# Tuning a Minibinder Against DNA Polymerase III Subunit Chi

Target, DNA polymerase III subunit chi from an unclassified gammaproteobacterium (possibly one domain of the protein): MWRLGYHKDRYHVTRIDFYQIETNETAAAFTCRLVDKIYHLGHRIYVHADTMIAVEELDELLWSFKSDRFIPHCLLSTDDTPIHIGCDTMSAIDVSLPCDDVLINLSGKVPDFFSRFTRVAEVVPLDQNSRDAARQNYRFYNDRGYPLKYHRMQEA

Starting binder, a 64-residue miniprotein with three helices: QPSSRPFTESEKSILASFKKSKESRAKVYARWAELAAAAGQDFEELFKSALRKELEEFAERRQQ

Backbone model:
Amino acid sequence: MWRLGYHKDRYHVTRIDFYQIETNETAAAFTCRLVDKIYHLGHRIYVHADTMIAVEELDELLWSFKSDRFIPHCLLSTDDTPIHIGCDTMSAIDVSLPCDDVLINLSGKVPDFFSRFTRVAEVVPLDQNSRDAARQNYRFYNDRGYPLKYHRMQEA
Amino acid sequence: QPSSRPFTESEKSILASFKKSKESRAKVYARWAELAAAAGQDFEELFKSALRKELEEFAERRQQ
Repeated sequence: MWRLGYHKDRYHVTRIDFYQIETNETAAAFTCRLVDKIYHLGHRIYVHADTMIAVEELDELLWSFKSDRFIPHCLLSTDDTPIHIGCDTMSAIDVSLPCDDVLINLSGKVPDFFSRFTRVAEVVPLDQNSRDAARQNYRFYNDRGYPLKYHRMQEA
Repeated sequence: QPSSRPFTESEKSILASFKKSKESRAKVYARWAELAAAAGQDFEELFKSALRKELEEFAERRQQ
């Protein structure tokens, strides 16, 4: 491993995708659509919200936003569930994050653990405070040389 | 087709999360109760079967 030049899992560069919502769609509603898409591509997801209230709102919405199917998810735990939802203030702060594919960031700040993930999705609703927070996060990633993409989203 | 093996820890966590959700559970229960009645199945049995199938399909998608 050290001097043998095996490259299989040595070099991960986290890629950052910013999703600017250009409608009055809530961050929670957009996140449900994004989770649905990413999950069906075979990727594991951690959604990082800013509060327990936001976590509970998203949990409820994920169970109900599709009338004919469900998206399997649970609150932050150590199991290998494909989709976890959590925030910094959850009492199980010692819980290891079992997924490393996609982080969806709803917290408005760059989480310390972002680089453990292959991709980060920054969800940006229309309000000025969210756009200002997103500009700060964009600068953070850009100053450190992470690959960045910016997507302007219209509601499907 | 394996149909009666014990639930994994992730399947247990997902089921527990579903059972704790108040408003989503009520809405989803109403929809799934209609489906279960039409199929002649118990609701919880239908949900567990659907969950197992969904997670198996997810595992297949990851291998692609």

The site on the target combines nonpolar residues (Tyr39, Trp63, Phe70, Pro72 and Pro82) with charged ones (Arg44, Asp59, Glu60, Asp79 and Asp101). Every structure and binding outcome here is a computer prediction, not a measurement.

Each mutant is built from, and compared with, the best design so far, called the parent sequence.

## Mutant 1

What do Arg31Gln in helix 2 and Leu55Phe in helix 3 do to the starting design?

Result: The mutant is a poorer predicted binder. Arg31 hydrogen-bonds to the backbone of target Ser67, which the shorter glutamine only grazes. Phe55 meets the same target prolines as leucine, Pro72 and Pro82. The lost bond is a plausible cause, though neither mutation is tested alone.

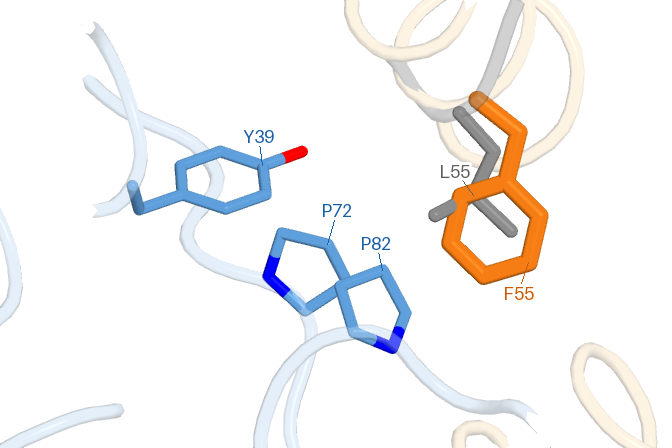
Leu55Phe beside target Tyr39, Pro72 and Pro82, with the old side chain gray, the new one orange and target residues blue. Dashes in these pictures mark polar contacts in a single prediction; the discussion ignores those that don't recur across predictions.

## Mutant 2

How does the binder fare with Ser24Asp in helix 1 and Arg61Pro in helix 3?

Result: It comes out far behind in the prediction, with no reliable placement on the target. In the parent sequence, Ser24 hydrogen-bonds to target Glu60, and Arg61 to the backbone of target His40. Aspartate may repel Glu60, while proline cannot make arginine's bond and tends to disrupt helices.

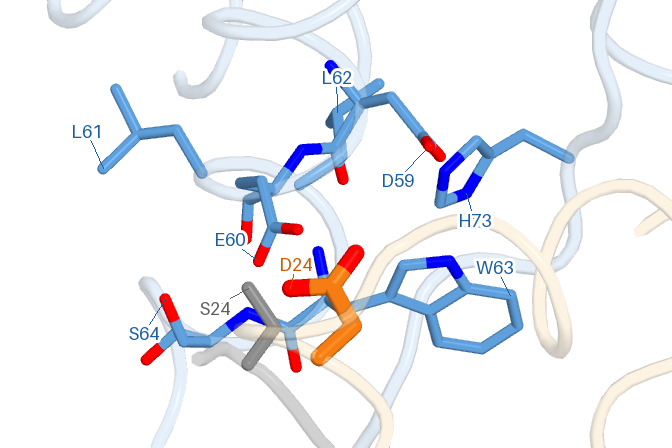
Ser24Asp near target Asp59, Glu60 and Trp63, with the mutant laid onto the earlier pose.

## Mutant 3

What follows from Ser13Arg and Lys22Phe, both in helix 1?

Result: Predicted binding is about level. Arg13 replaces serine's hydrogen bond to target Asp79 with a salt bridge and also reaches target Ser77. Lys22 only brushes target Glu60, and Phe22 finds no lasting partner. An exposed salt bridge competes with water, which may explain the lack of gain.

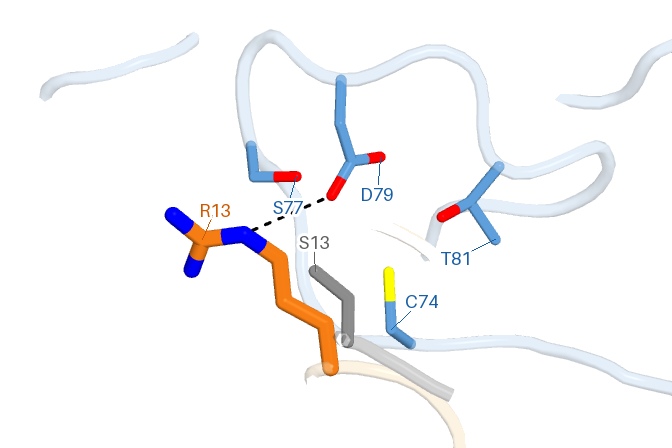
Ser13Arg with target Cys74, Ser77, Asp79 and Thr81.

## Mutant 4

What if Lys22Phe is paired with Phe18Leu, also in helix 1?

Result: This mutant is a better predicted binder and becomes the parent sequence. The binder shifts on the target. Where Phe18 contacts only target Trp63, Leu18 also reaches Phe70, Pro72 and His73, and Phe22 now rests against Trp63. Since Lys22Phe brings no gain in mutant 3, the smaller leucine may be what permits this fit.

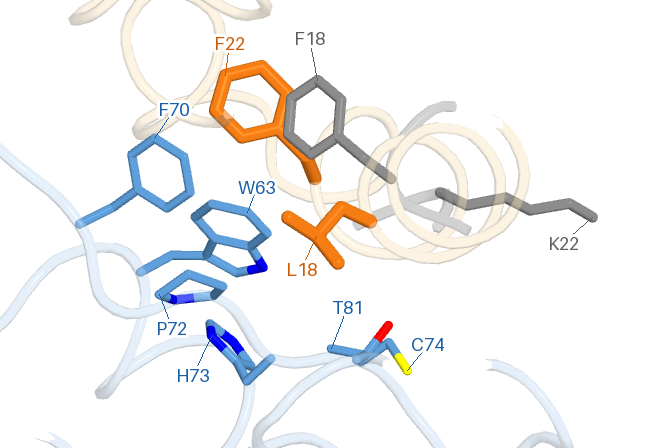
Phe18Leu and Lys22Phe near target Trp63, Phe70, Pro72 and His73, with the old binder laid onto the new pose.

## Mutant 5

What is the effect of Ala26Pro in helix 2 and Phe43Val in helix 3?

Result: The pair comes out ahead in the prediction, and both mutations are kept. Neither position holds a persistent target contact before or after, and binder Ser17 and Ser21 each lose a hydrogen bond. The contacts do not explain the gain; an effect on the binder's own fold is possible.

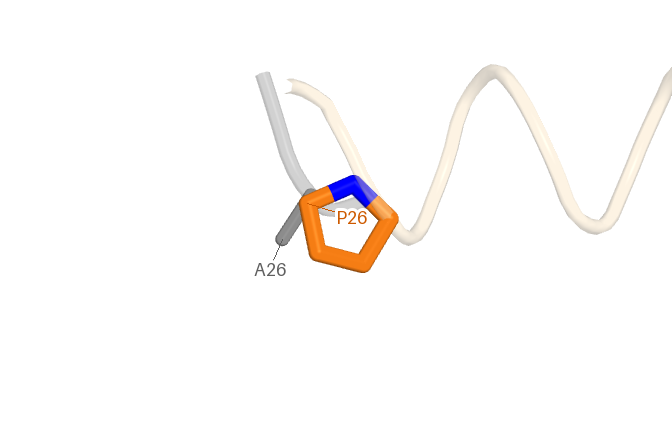
Ala26Pro, with no target residue close enough to draw.

## Mutant 6

Where do Ser17Val in helix 1 and Ala50Met in helix 3 leave the design?

Result: The prediction is essentially unchanged, so the parent sequence stays. Val17 leans on target Cys74, which serine only skims. Met50, despite its length, makes as little contact with target Phe70 as alanine. The added nonpolar bulk seems to find little to bury.

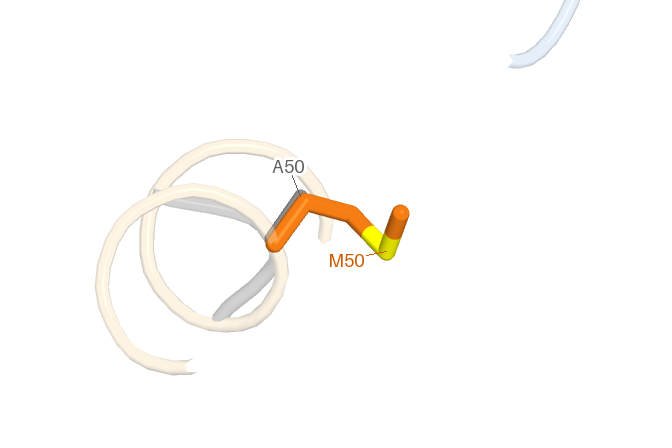
Ala50Met, with no target residue near enough to be shown.

## Mutant 7

What happens with Leu18Phe and Leu55Ile?

Result: The mutant is a far poorer predicted binder. Phe18 keeps leucine's contacts with target Trp63, Phe70 and Pro72 and adds His73. Ile55, however, loses leucine's hold on target Pro82. Branching close to the backbone may suit this helical position badly, though the return to Phe18 could also contribute.

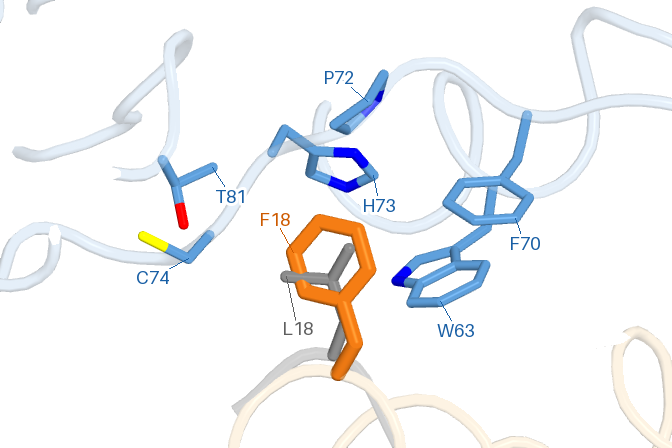
Leu18Phe among target Trp63, Phe70, Pro72 and His73.

## Mutant 8

How do Leu18Gln in helix 1 and Glu54Tyr in helix 3 compare with the parent sequence?

Result: They fall far behind in the prediction. Gln18 hydrogen-bonds to the backbone of target His73 but leaves Trp63 and Phe70. Tyr54 gains contact with target His40 and Ile71, yet loses Phe70 and glutamate's side-chain hydrogen bond to Tyr39. The new contacts apparently cannot replace the old.

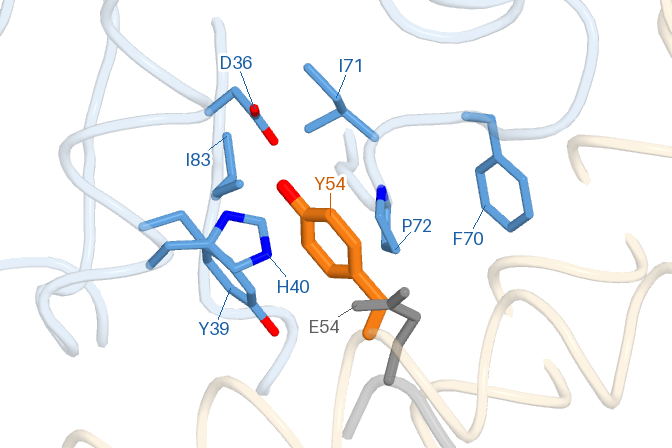
Glu54Tyr beside target Tyr39, His40, Phe70, Ile71 and Pro72.

## Mutant 9

What comes of Phe22Met in helix 1 and Phe58Gln in helix 3?

Result: A poorer predicted binder emerges. Met22 preserves the contact with target Trp63. The ring of Phe58 covers target Tyr39, Gly42, His43, Arg44 and Pro82, whereas glutamine drops the last two and hydrogen-bonds to the His43 backbone. This patch probably prefers a broad, flat side chain.

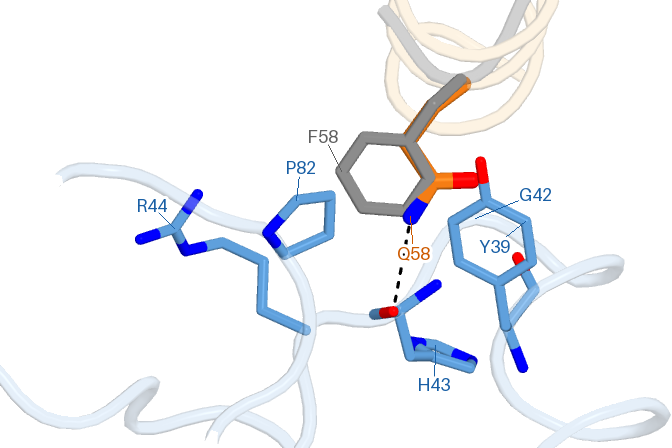
Phe58Gln with target Tyr39, Gly42, His43, Arg44 and Pro82.

## Mutant 10

What do Leu18Trp in helix 1 and Arg25Asn in the following loop bring?

Result: The mutant comes out ahead in the prediction and becomes the parent sequence. Trp18 contacts only target Trp63, giving up leucine's Phe70 and Pro72. Asn25 trades arginine's salt bridges with target Asp59 and Glu60 for a hydrogen bond to Glu60. Contact between two large rings may be favorable, but neither mutation can be credited alone.

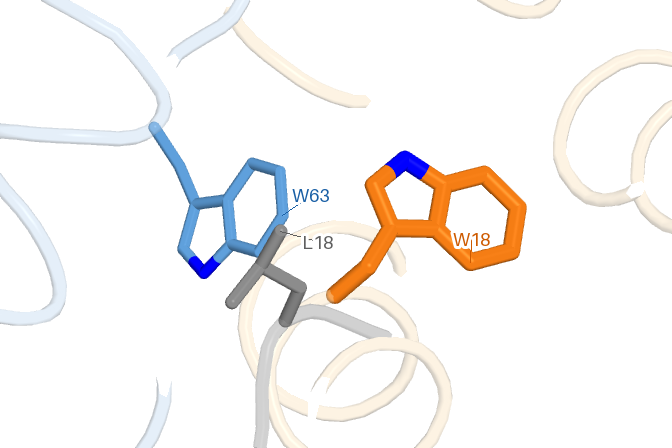
Leu18Trp beside target Trp63, with the old binder laid onto the new pose.

## Mutant 11

How does the design respond to Ile14Gln in helix 1 and Arg62Met in helix 3?

Result: It becomes a much poorer predicted binder. Ile14 nestles against target Trp63, Pro72 and Thr81; glutamine keeps only Trp63 and adds His73. Met62 still touches target Arg44, but cannot form arginine's salt bridge with Asp101 or its hydrogen bond to the Gly42 backbone. Both losses probably matter.

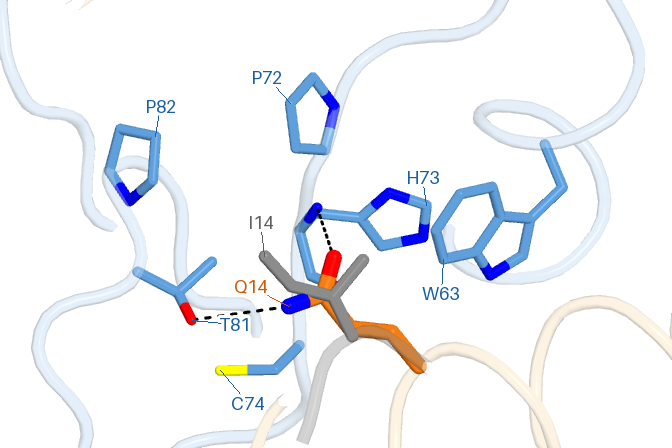
Ile14Gln near target Trp63, Pro72, His73 and Thr81.

## Mutant 12

What is the outcome of Ile14Ala and Arg31Lys?

Result: This pair comes out behind in the prediction. Ala14 scarcely reaches the surface that isoleucine covers. Lys31 retains arginine's hydrogen bonds to the backbone of target Lys66 and Arg69, which makes the lost packing at binder position 14 the likelier cause.

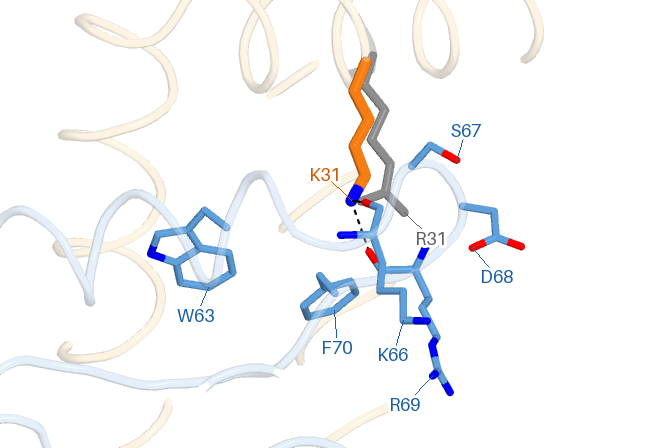
Arg31Lys alongside target Lys66, Ser67, Asp68 and Arg69.

## Mutant 13

What do Glu54Leu and Arg61Thr, both in helix 3, do?

Result: They give a far poorer predicted binder whose position on the target is uncertain. In the parent sequence, Glu54 hydrogen-bonds to target Tyr39 and Arg61 to the neighboring His40 backbone. Leucine has no polar tip and threonine is short, so both anchors are probably lost.

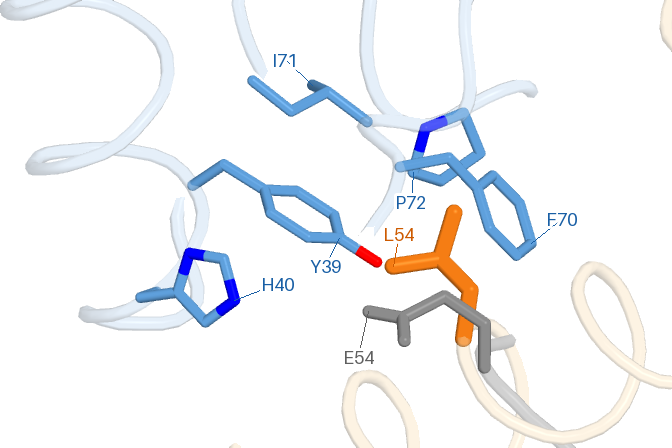
Glu54Leu near target Tyr39, Phe70 and Pro72, with the mutant laid onto the earlier pose.

## Mutant 14

What happens when Arg31Glu and Arg62Asp reverse two charges?

Result: The prediction puts this mutant far behind. Glu31 loses the hydrogen bonds to the backbone of target Lys66 and Arg69, as expected of a carboxylate, which cannot donate them. Asp62 forms a salt bridge with target Arg44 but gives up Asp101 and Gly42. The new ion pair appears to be insufficient compensation.

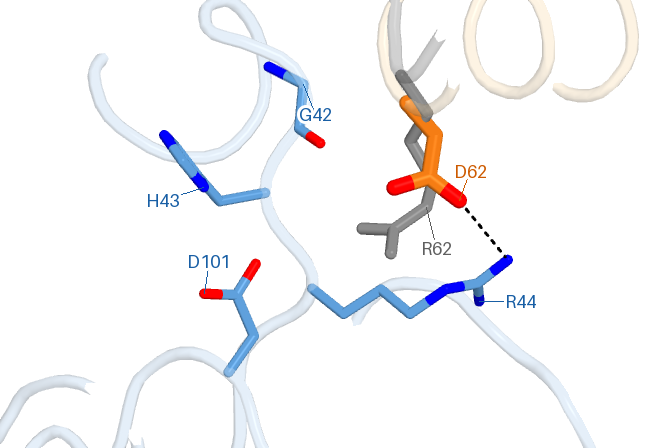
Arg62Asp with target Gly42, His43, Arg44 and Asp101.

## Mutant 15

How does helix 3 fare with Arg61Ala and Arg62Lys?

Result: The mutant is a much poorer predicted binder. Ala61 loses the hydrogen bond to target His40. Lys62 lies near the like charge of target Arg44 without arginine's bonds to Gly42 and Asp101. Arginine's forked tip can serve several partners at once, so positive charge alone may not suffice.

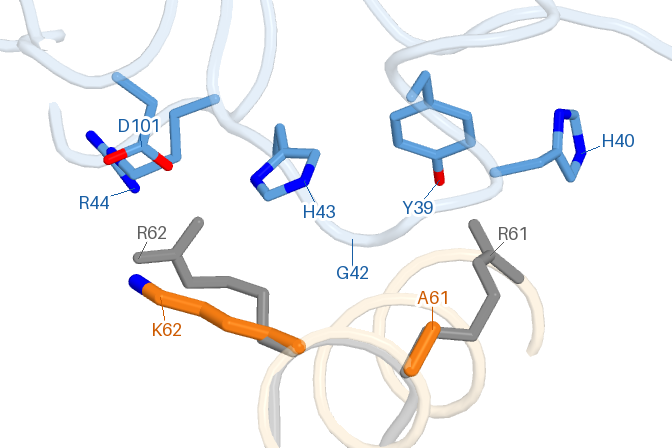
Arg61Ala and Arg62Lys near target His40, Gly42, Arg44 and Asp101.

## Mutant 16

What if Ile14Gln is combined with Lys27Thr in helix 2?

Result: The combination comes out behind in the prediction. Binder position 27 hardly meets target Ser64 with either side chain. Gln14 contacts target Trp63, Pro72, His73 and Cys74 and hydrogen-bonds to the His73 backbone, but loses Thr81. Burying a polar amide may cost more than that bond returns. The drop is smaller than in mutant 11, suggesting that Arg62Met adds a penalty there.

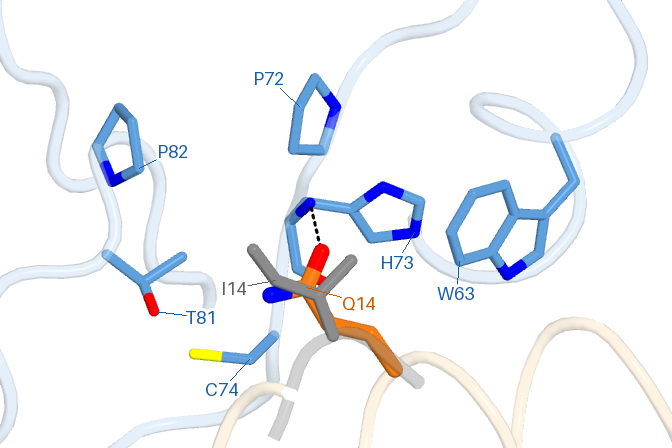
Ile14Gln among target Trp63, Pro72, His73, Cys74 and Thr81.

## Mutant 17

What is the effect of Leu55Met and Phe58Met?

Result: The mutant is a poorer predicted binder. Met55 maintains leucine's contacts with target Pro72 and Pro82. Met58 keeps target Tyr39 and Pro82 but loses Gly42, His43 and Arg44. Together with mutant 9, this suggests that the ring's shape matters as well as its nonpolar character.

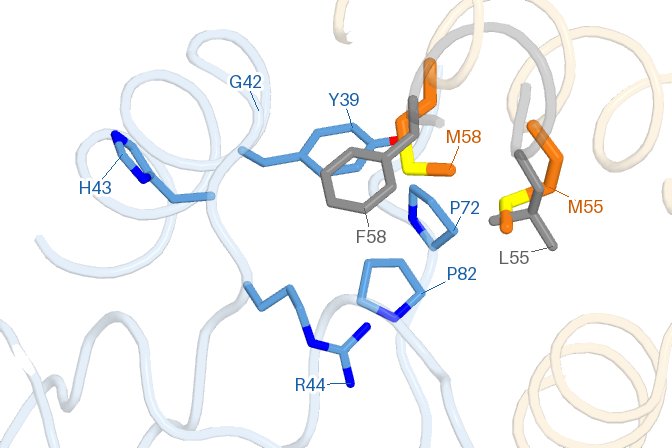
Leu55Met and Phe58Met with target Tyr39, Gly42, His43, Arg44, Pro72 and Pro82.

## Mutant 18

What follows from Ser17Ala together with Glu54Tyr?

Result: They come out far behind in the prediction, and the binder cannot be placed with confidence. Alanine lacks the hydroxyl with which Ser17 now bonds to target Asp59 and Trp63. Tyrosine may again disturb the bond to target Tyr39. Its presence in mutant 8 makes it the stronger suspect.

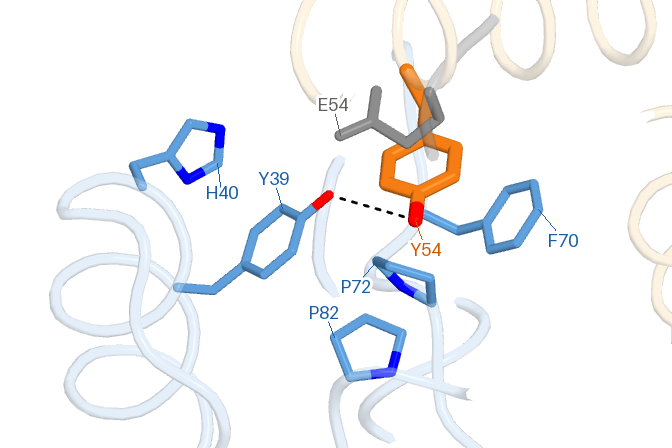
Glu54Tyr near target Tyr39, His40, Phe70 and Pro72.

## Mutant 19

How do Phe47Glu and Glu54Asp, both in helix 3, affect the design?

Result: This is a far poorer predicted binder, without a dependable binding arrangement. Phe47 lies against target Trp63 and Phe70, a setting likely to disfavor glutamate's charge. Asp54 keeps its predecessor's charge but may be too short to reach target Tyr39.

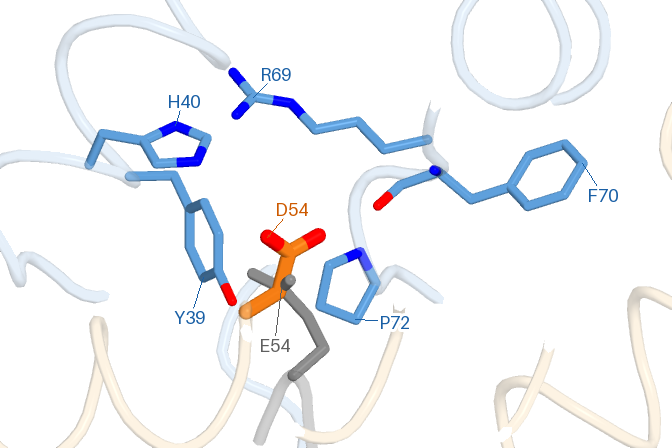
Glu54Asp beside target Tyr39, Arg69, Phe70 and Pro72.

## The final design

Mutant 10 is the best overall and a far better predicted binder than the start, with a confidently modelled interface. It carries Phe18Trp, Lys22Phe, Arg25Asn, Ala26Pro and Phe43Val.

Final sequence: QPSSRPFTESEKSILASWKKSFESNPKVYARWAELAAAAGQDVEELFKSALRKELEEFAERRQQ

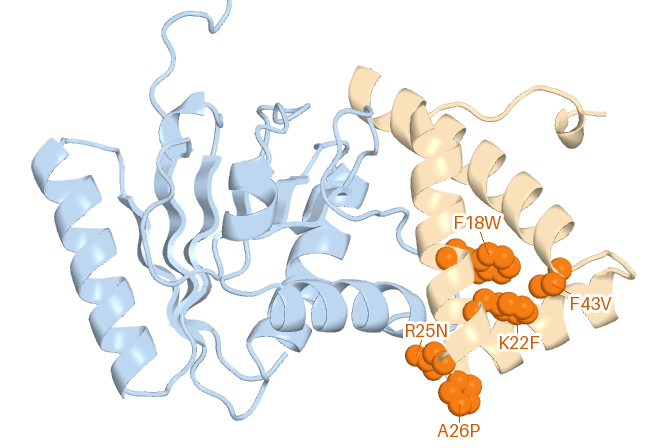
The final complex, with the target pale blue, the binder pale orange and side chains that differ from the start as orange spheres.

## What this target wants

The predictions favor nonpolar cover over target Trp63, Phe70, Pro72 and Pro82. The binder supplies it through Ile14, Trp18, Trp32, Phe47, Leu51 and Leu55, while the flat ring of Phe58 spans target Tyr39, Arg44 and Pro82.

Around that core, they favor polar side chains with the reach to make specific bonds. Binder Glu54 engages target Tyr39, Arg31 and Arg61 bond to the target's backbone, and Arg62 links target Gly42 and Asp101. Small polar binder residues, including Ser17, Ser21 and Asn25, meet the target's acidic Asp59 and Glu60.

Because mutations come in pairs, the cautions are inferences. The predictions argue against replacing binder Glu54, Arg61 or Arg62, since every such mutant falls far behind. They also discourage a small or polar residue at binder position 14, glutamine at 18, isoleucine at 55, a nonaromatic residue at 58, and acidic residues at 24, 31 or 47.